Researcher: Here are the two chains we are discussing. The target is a YqcI/YcgG family protein from Halobacteria, possibly just one domain of it, and the binder is a nanobody.

Target sequence: MSVSHPRTREAIESAVEAGRLDGWEARRYRAFDETMTDEAPPFPCFFAVDAHETGDLRYLFAPDPTTDAGERTVAEGLAAYLEEAPDIASITSLVVFFEPPDRELSAAAYRDRFWDLLAGLRERDPEPWPDDVPSDPADPEWEFCFAGEPMFVVARAPCYERRRSRYTPHGLELTIQPRWVFDGLSPDTKAGEEARDRIRDRLADYDEIPPHPDIGDYGASGVHEWEQYVLPDTNDDRIDEFPVAPDDWTV
Starting binder sequence: EVQLVESGGGLVQPGGSLRLSCAASGRTSITFATGWFRQAPGQEREFVALILRVFGITDYSDSAKGRFTISRDNAKNTVYLQMNSLKPEDTGVYFCAAGLRSENDPDYWGQGTQVTVSS

Predicted complex (target, then binder):
Amino acid sequence: MSVSHPRTREAIESAVEAGRLDGWEARRYRAFDETMTDEAPPFPCFFAVDAHETGDLRYLFAPDPTTDAGERTVAEGLAAYLEEAPDIASITSLVVFFEPPDRELSAAAYRDRFWDLLAGLRERDPEPWPDDVPSDPADPEWEFCFAGEPMFVVARAPCYERRRSRYTPHGLELTIQPRWVFDGLSPDTKAGEEARDRIRDRLADYDEIPPHPDIGDYGASGVHEWEQYVLPDTNDDRIDEFPVAPDDWTV
Amino acid sequence: EVQLVESGGGLVQPGGSLRLSCAASGRTSITFATGWFRQAPGQEREFVALILRVFGITDYSDSAKGRFTISRDNAKNTVYLQMNSLKPEDTGVYFCAAGLRSENDPDYWGQGTQVTVSS
């Protein structure tokens, strides 16, 4: 009955083996597992690869993101995940698989669904925006917040052709990572800086297009993390204005 | 939970070498970033070296750079600190640490192993 509760890798694989999970959910998980375990070439974010391998990711299956049920499932599942995450591991993330749409969607349609979902989550958040995180998206220290926690959010979708690292078959996928996960590996540390450089190098090998300018410009005063959530499939396009109108964004 | 057990400390003459080991047991998910800290008598604990589980990404304090090498054997879930060209200033208790949740503030510590460098 709590279909909104995040699952472990072991629970999903057990359900698939037992035939209890055999529809779109099994297909979405299987595609993700193939991406995380492929070594030719390996997926760029080695934090995700490692966390998947060690069983430290959590996975949520949600209805269509444009529906009330989809938004509610993510809001409830994310809240549960955030409460559990400190006890899971030092490196952990929530992966959200959405029910596939009935038809093929454009990149713009996926971007709109993504940002509409985040706006909907803000409306459902029982906690106020944290005092220690800027509420203005123009601030370079702004991060999406939910349940009092800042986080990094990345979208993957079927609409990507050249940016393989953002491609996933079937439907929208999110990876949500609490900010505290990398506090000990911040850009201010040598290890954190080197880790980010290596991810960029792997990204350059993995994608059929060079890293987007919004990714490759660490610490630049004009760089905002939210610009990285849903990247364009080309490097000529930039999303430099926050996509949600102020009247539609709850703080 | 995780347990970190250090070994390999001892008495050595200046210019000598020691190899410290940190064996981790229990849930290894928190050993993604593992490192060494040291504490001389009357001093605060200071960072020595750090290694990530992937890519062999490492970091060293200025005093360790060029003399110490941190390495990892993932099959044994063990991290090593090879200390060469030891100086009396390297004397102290060396602690293995894991689970970096804030800037250089590990969640888990070992009991420590004594390293003494003297004539």

Where does the binder sit, and how are residues numbered?

Modeller: Numbers run straight along each chain, not by an antibody scheme. The site combines helical residues, among them F46, F47, D50, K190, A191, E194 and R198, with loops carrying D56, A89, S90, I91, D183, G184 and L185. It is therefore a mixed surface: greasy patches, several acids and a few basic side chains. In the starting design, binder CDR1 places F32 against target F47, D50 and I91. CDR2 does much of the rest: L52 meets target L185, R53 forms a salt bridge with D50, V54 and F55 lie near F46, and I57 nestles among A191, E194 and A195. Everything here, poses and outcomes alike, is a model's prediction; nothing has been measured at the bench.

Researcher: The first step is D59N, at the end of CDR2. What does D59 do beforehand?

Modeller: Binder D59 rests against target K190, an acid beside a base. The replacement keeps much the same size but removes the negative charge. It is expected to reduce affinity, so D59 stays. The model no longer settles on a trustworthy placement for N59, perhaps because a neutral side chain suits the lysine less well.

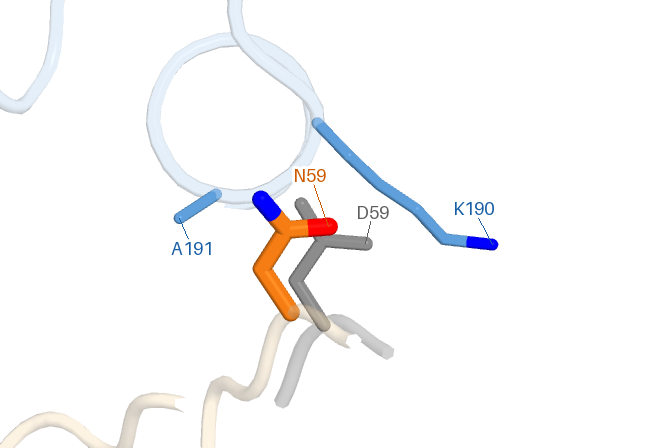
D59N, with the old side chain in gray, the new one in orange and target residues K190 and A191 in blue. Each close-up shows one of several predicted models, with close polar atoms joined by dashes; the discussion ignores those that don't recur across predictions.

Researcher: Next is S102Y, in CDR3. Is S102 a real contact?

Modeller: Only a marginal one: this small binder residue just grazes target D183 and G184. Tyrosine brings a large aromatic ring to the same spot. The prediction is a loss, and the working design keeps S102. No reliable pose emerges for Y102, so its contacts can't be read; the added bulk may simply be hard to accommodate.

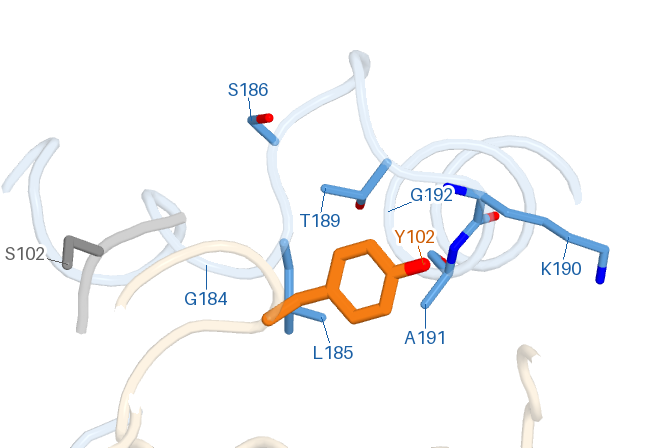
S102Y, the variant laid onto the earlier design's pose, near target G184, L185 and K190.

Researcher: The following step moves to CDR1 with S29N. What surrounds S29?

Modeller: Target D56, I88, A89 and S90 are all close, but S29 makes only faint contact with them. Asparagine is longer and carries an amide. Here the modelled interface improves, and N29 enters the working design. Its side chain hydrogen-bonds to target D56 and to the backbone of I88, while its backbone bonds to S90. The pose also shifts: binder F32 now meets G184 but leaves F47 and D50, and L52 leaves L185. A polar side chain with more reach plausibly suits this polar loop, though the shift may contribute too.

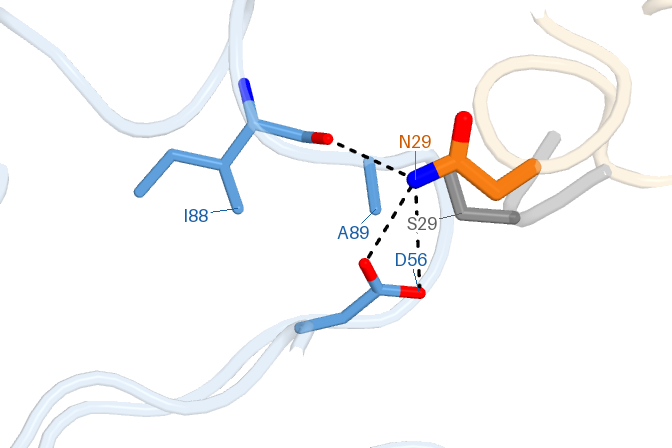
S29N beside target D56, I88 and A89.

Researcher: N29D then swaps the amide for an acid of nearly the same size. How does that fare?

Modeller: N29 is holding target D56, the backbone of I88 and, through its own backbone, S90. With aspartate there, predicted affinity drops, and N29 is retained. The model offers no dependable placement for D29. A likely reason is charge: a second acid facing target D56 should be repelled.

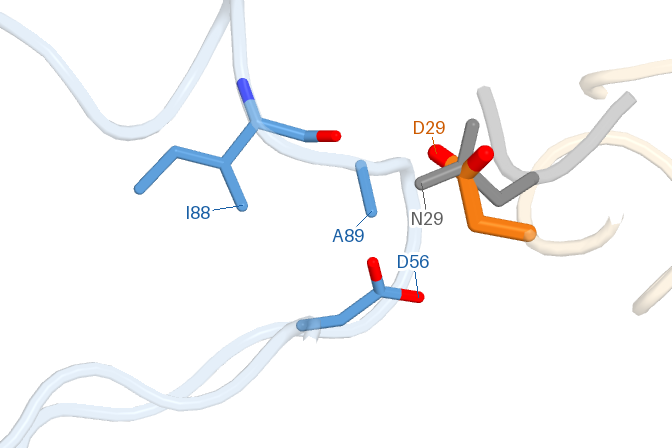
N29D beside target D56, I88 and A89.

Researcher: The next replacement is F55L, back in CDR2. What is F55 contributing?

Modeller: Its ring lies against target F46, and its backbone hydrogen-bonds to R198. Leucine stays greasy but is smaller and not aromatic. The computed result is essentially unchanged, so F55 remains in the working design. L55 touches both F46 and F47 and keeps the backbone bond to R198. Meanwhile binder V54 loses F46 and F47, and I57 loses A195. Those gains and losses may roughly cancel.

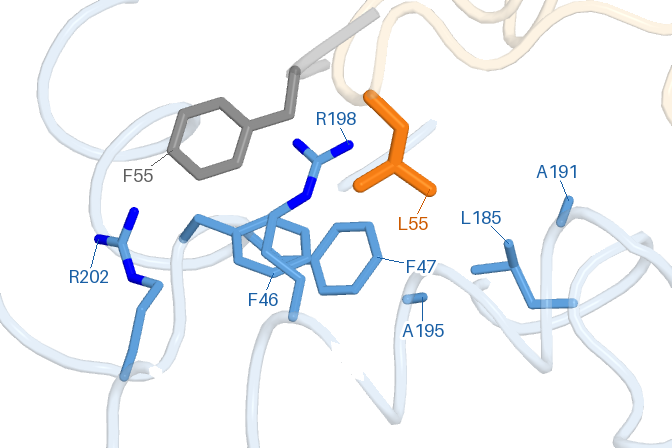
F55L near target F46, F47 and R198.

Researcher: F55G goes further and takes the side chain away altogether. What happens to the contact with F46?

Modeller: It disappears, as glycine has no side chain to offer. Even so, this is a predicted gain, and G55 joins N29 in the working design. The backbone bond to target R198 survives. The listed contacts don't explain why losing the ring helps; they show only that the bond to R198 doesn't depend on it.

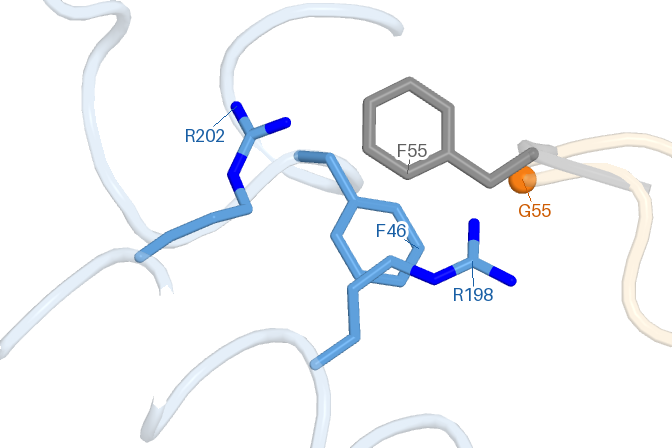
F55G near target F46, R198 and R202.

Researcher: With G55 in place, N29S restores the starting residue at position 29. Does the asparagine still matter?

Modeller: N29 bonds through its side chain to target D56 and the backbone of I88, lies against A89, and bonds through its backbone to S90. Going back to serine is expected to reduce affinity sharply, so N29 stays. The pose for S29 can't be trusted. Serine is polar but shorter, which may leave it unable to replace what the amide does.

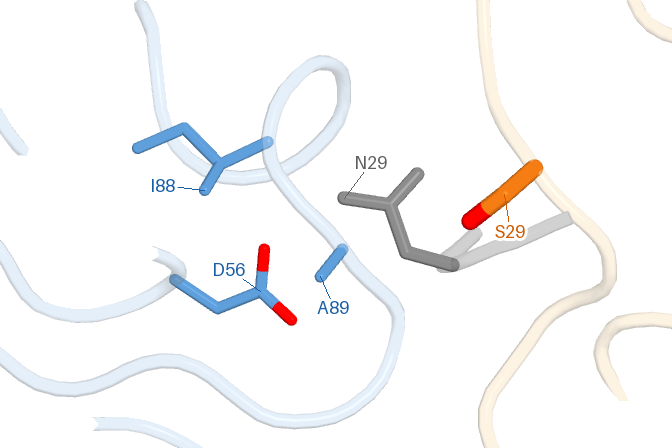
N29S beside target D56, I88 and A89.

Researcher: R27F is also in CDR1, trading a charged side chain for an aromatic one. What does R27 hold?

Modeller: The arginine side chain hydrogen-bonds to the target's backbone at D87 and I88. Replacing it brings a large predicted loss, and R27 is kept. The model finds no credible pose with F27. Phenylalanine's side chain can't form hydrogen bonds like these, which is the simplest explanation.

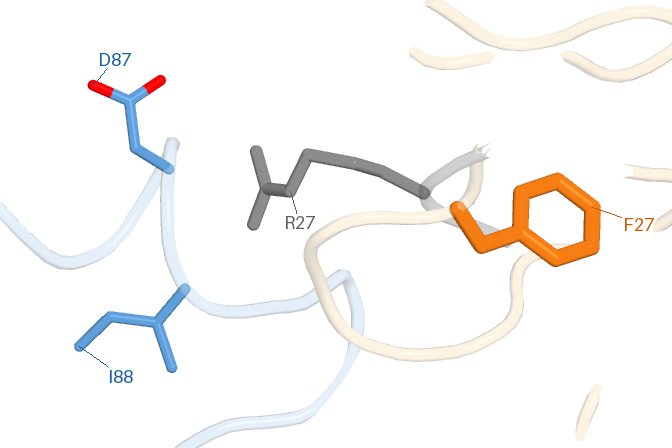
R27F, the variant laid onto the earlier design's pose, near target D87 and I88.

Researcher: F32Y adds just one hydroxyl to a ring. Where does that ring sit now?

Modeller: Binder F32 lies against target I91, G184 and L185. With tyrosine the modelled interface deteriorates, and the working design holds on to F32. Y32 still meets I91 and L185 but no longer G184. The extra polar group may fit poorly in a mostly greasy contact.

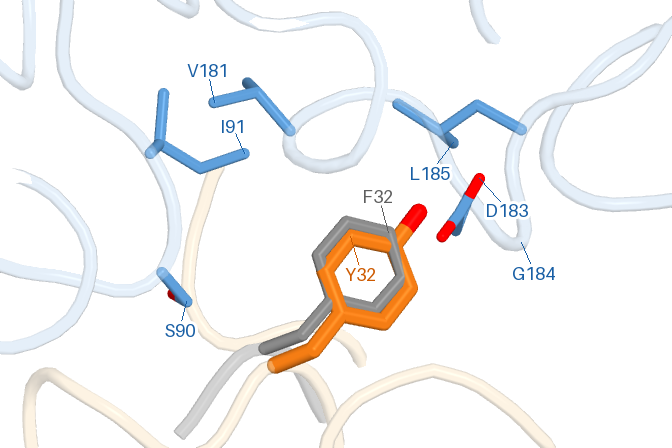
F32Y near target I91, G184 and L185.

Researcher: N29R puts a positive charge opposite target D56. Could a salt bridge do better than the amide?

Modeller: The bonds at stake are those N29 makes to D56, I88 and S90, plus its contact with A89. Arginine does form the salt bridge with D56 and also bonds to the backbone of T54, yet the prediction is still a loss. N29 remains. R29 gives up I88, A89 and one of the two backbone bonds to S90. Its larger side chain seems to trade several contacts for one stronger attraction.

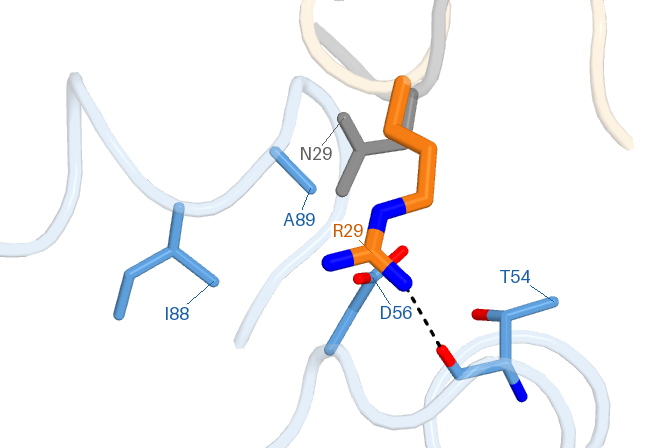
N29R beside target T54, D56, I88 and A89.

Researcher: R101K, in CDR3, keeps the positive charge. Is charge all that R101 supplies?

Modeller: It does more than that. The R101 side chain hydrogen-bonds to the target's backbone at S90, W180, V181 and D183, and also lies against the last three. Lysine is expected to reduce affinity severely, so R101 stays. No convincing pose is found for K101. Lysine has a single amine where arginine has a broader group able to form more hydrogen bonds, so keeping the charge is probably not enough.

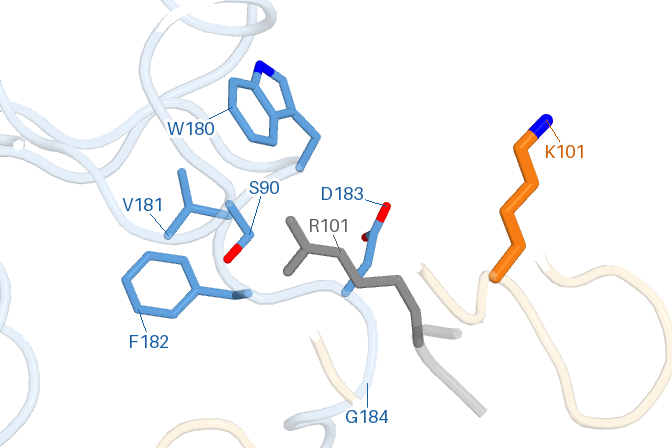
R101K, the variant laid onto the earlier design's pose, near target S90, W180, V181 and D183.

Researcher: I57P replaces one greasy CDR2 residue with another, more rigid one. What is I57 touching?

Modeller: It sits among target F46, A191, E194 and A195. The proline version suffers a large predicted loss, and I57 is retained. The binder adopts a different pose, in which P57 meets only D112, away from its former neighbours. Proline's rigidity may disturb the loop, although the contacts alone can't prove that.

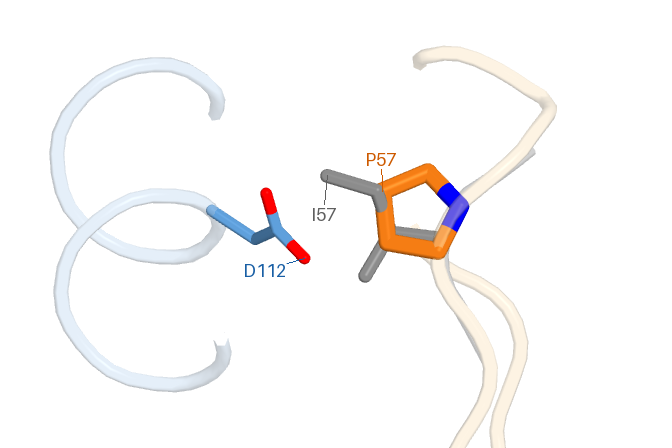
I57P, the old binder laid onto the new pose, near target D112.

Researcher: N29H tries another polar side chain at position 29, this time a ring. Which of the asparagine's contacts does it keep?

Modeller: Of N29's partners, D56, I88, A89 and S90, it keeps a good share, but the modelled interface is much worse and N29 holds its place. H29 still bonds to target D56, lies against A89 and makes one backbone bond to S90. Missing are the side-chain bond to the backbone of I88 and the other backbone bond to S90. The bulkier ring probably fits less neatly.

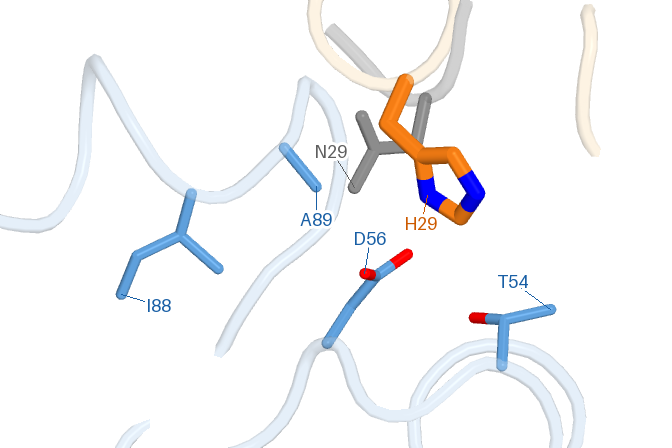
N29H beside target T54, D56, I88 and A89.

Researcher: T31L is a change from polar to greasy in CDR1. Does the T31 side chain touch the target?

Modeller: No side-chain contact is listed; T31 reaches target S90 through its backbone. Leucine brings a predicted gain, and L31 is carried forward with N29 and G55. The backbone bond to S90 persists. Elsewhere, binder L52 gains A191 and V54 gains I91, while N29 loses the backbone of I88 and R53 loses its salt bridge with D50. With gains and losses mixed and no new contact from L31 itself, the cause stays unclear.

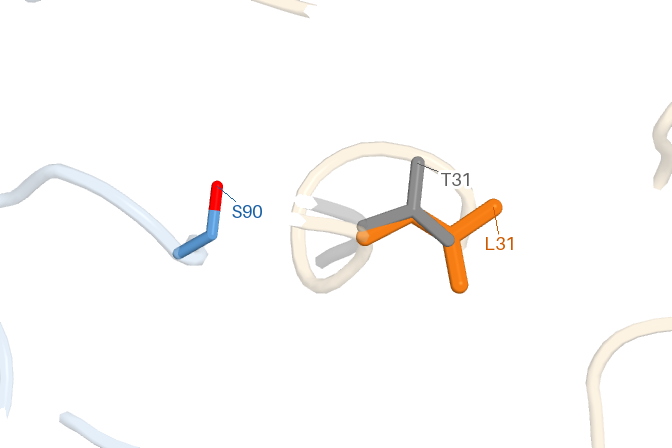
T31L near target S90.

Researcher: G55F returns the original ring to position 55, now alongside N29 and L31. Does it find F46 again?

Modeller: G55 offers only its backbone bond to target R198. Putting phenylalanine back is expected to reduce affinity strongly, so G55 stays. F55 does regain F46, adds contact with the R198 side chain and keeps the backbone bond. More contact, then, doesn't mean a better prediction here; the ring's bulk may carry a cost that the contacts don't show.

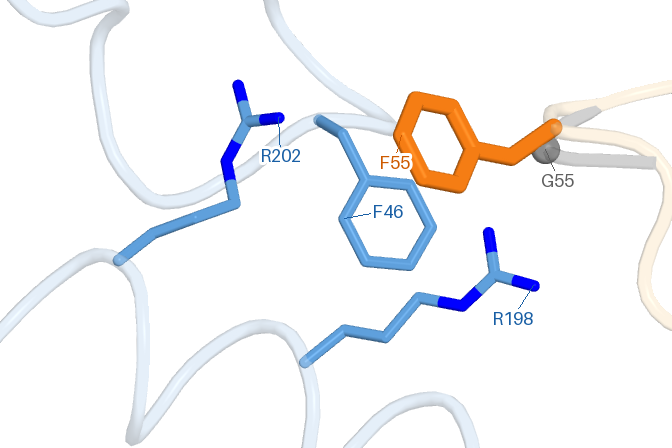
G55F near target F46, R198 and R202.

Researcher: F32Y comes round again, now with L31 next door. Does the new neighbour change the answer?

Modeller: F32 now lies against target G184 and L185. Tyrosine is again predicted to weaken binding, and F32 is kept. This time Y32 keeps both neighbours and adds a side-chain hydrogen bond to the backbone of G184. That bond evidently doesn't compensate, perhaps because the hydroxyl is costly to bury.

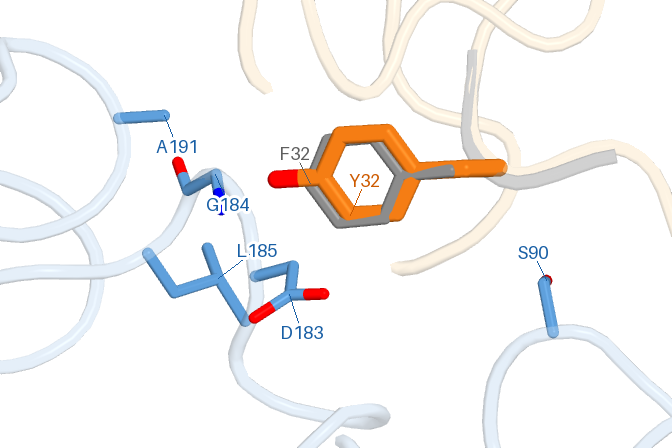
F32Y near target G184, L185 and S90.

Researcher: Where does that leave the working design?

Modeller: The overall best carries S29N, F55G and T31L, and is predicted to be far better than the start. Its modelled pose is a confident one, but whether it binds in reality is unknown.

Final binder sequence: EVQLVESGGGLVQPGGSLRLSCAASGRTNILFATGWFRQAPGQEREFVALILRVGGITDYSDSAKGRFTISRDNAKNTVYLQMNSLKPEDTGVYFCAAGLRSENDPDYWGQGTQVTVSS

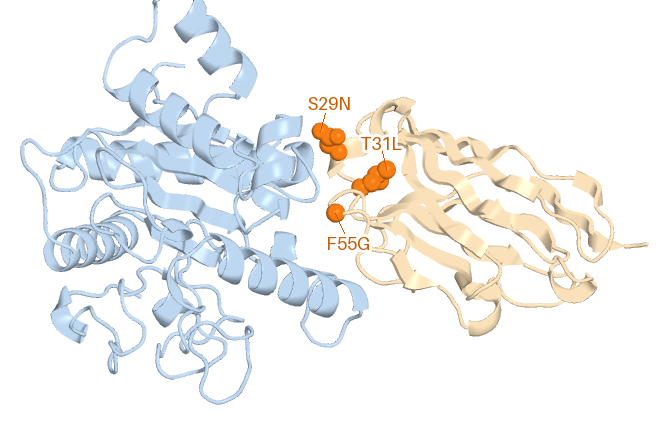
The whole final complex, target pale blue and binder pale orange, with the side chains that differ from the start as orange spheres.

Researcher: What does this target want from a binder, then?

Modeller: At position 29, facing target D56 and the 88–90 loop, the predictions favor asparagine: neutral, polar and mid-sized. Serine, aspartate, arginine and histidine all fare worse, so neither a bond to D56 nor an opposite charge is enough by itself. Arginine is favored at 27 and 101, where its side chain reaches the target's backbone; phenylalanine fails at the first and lysine at the second.

Position 32 favors a plain phenylalanine against G184 and L185, with tyrosine losing in two backgrounds. Position 57 favors isoleucine among A191, E194 and A195, and proline is best avoided. An acid at 59 suits K190, while 102 prefers a small serine to tyrosine, though each rests on one comparison in the starting design.

At 55, glycine is favored over phenylalanine in both directions tested, and leucine is no better than phenylalanine. Leucine at 31 beats threonine, for reasons the contacts leave open. L52, R53 and V54 also touch the target but were never varied, so their importance is only suggested. Broadly, the predictions favor precise polar contacts at the loops and compact greasy ones by the helix, and they caution against adding bulk or charge merely to gain another contact.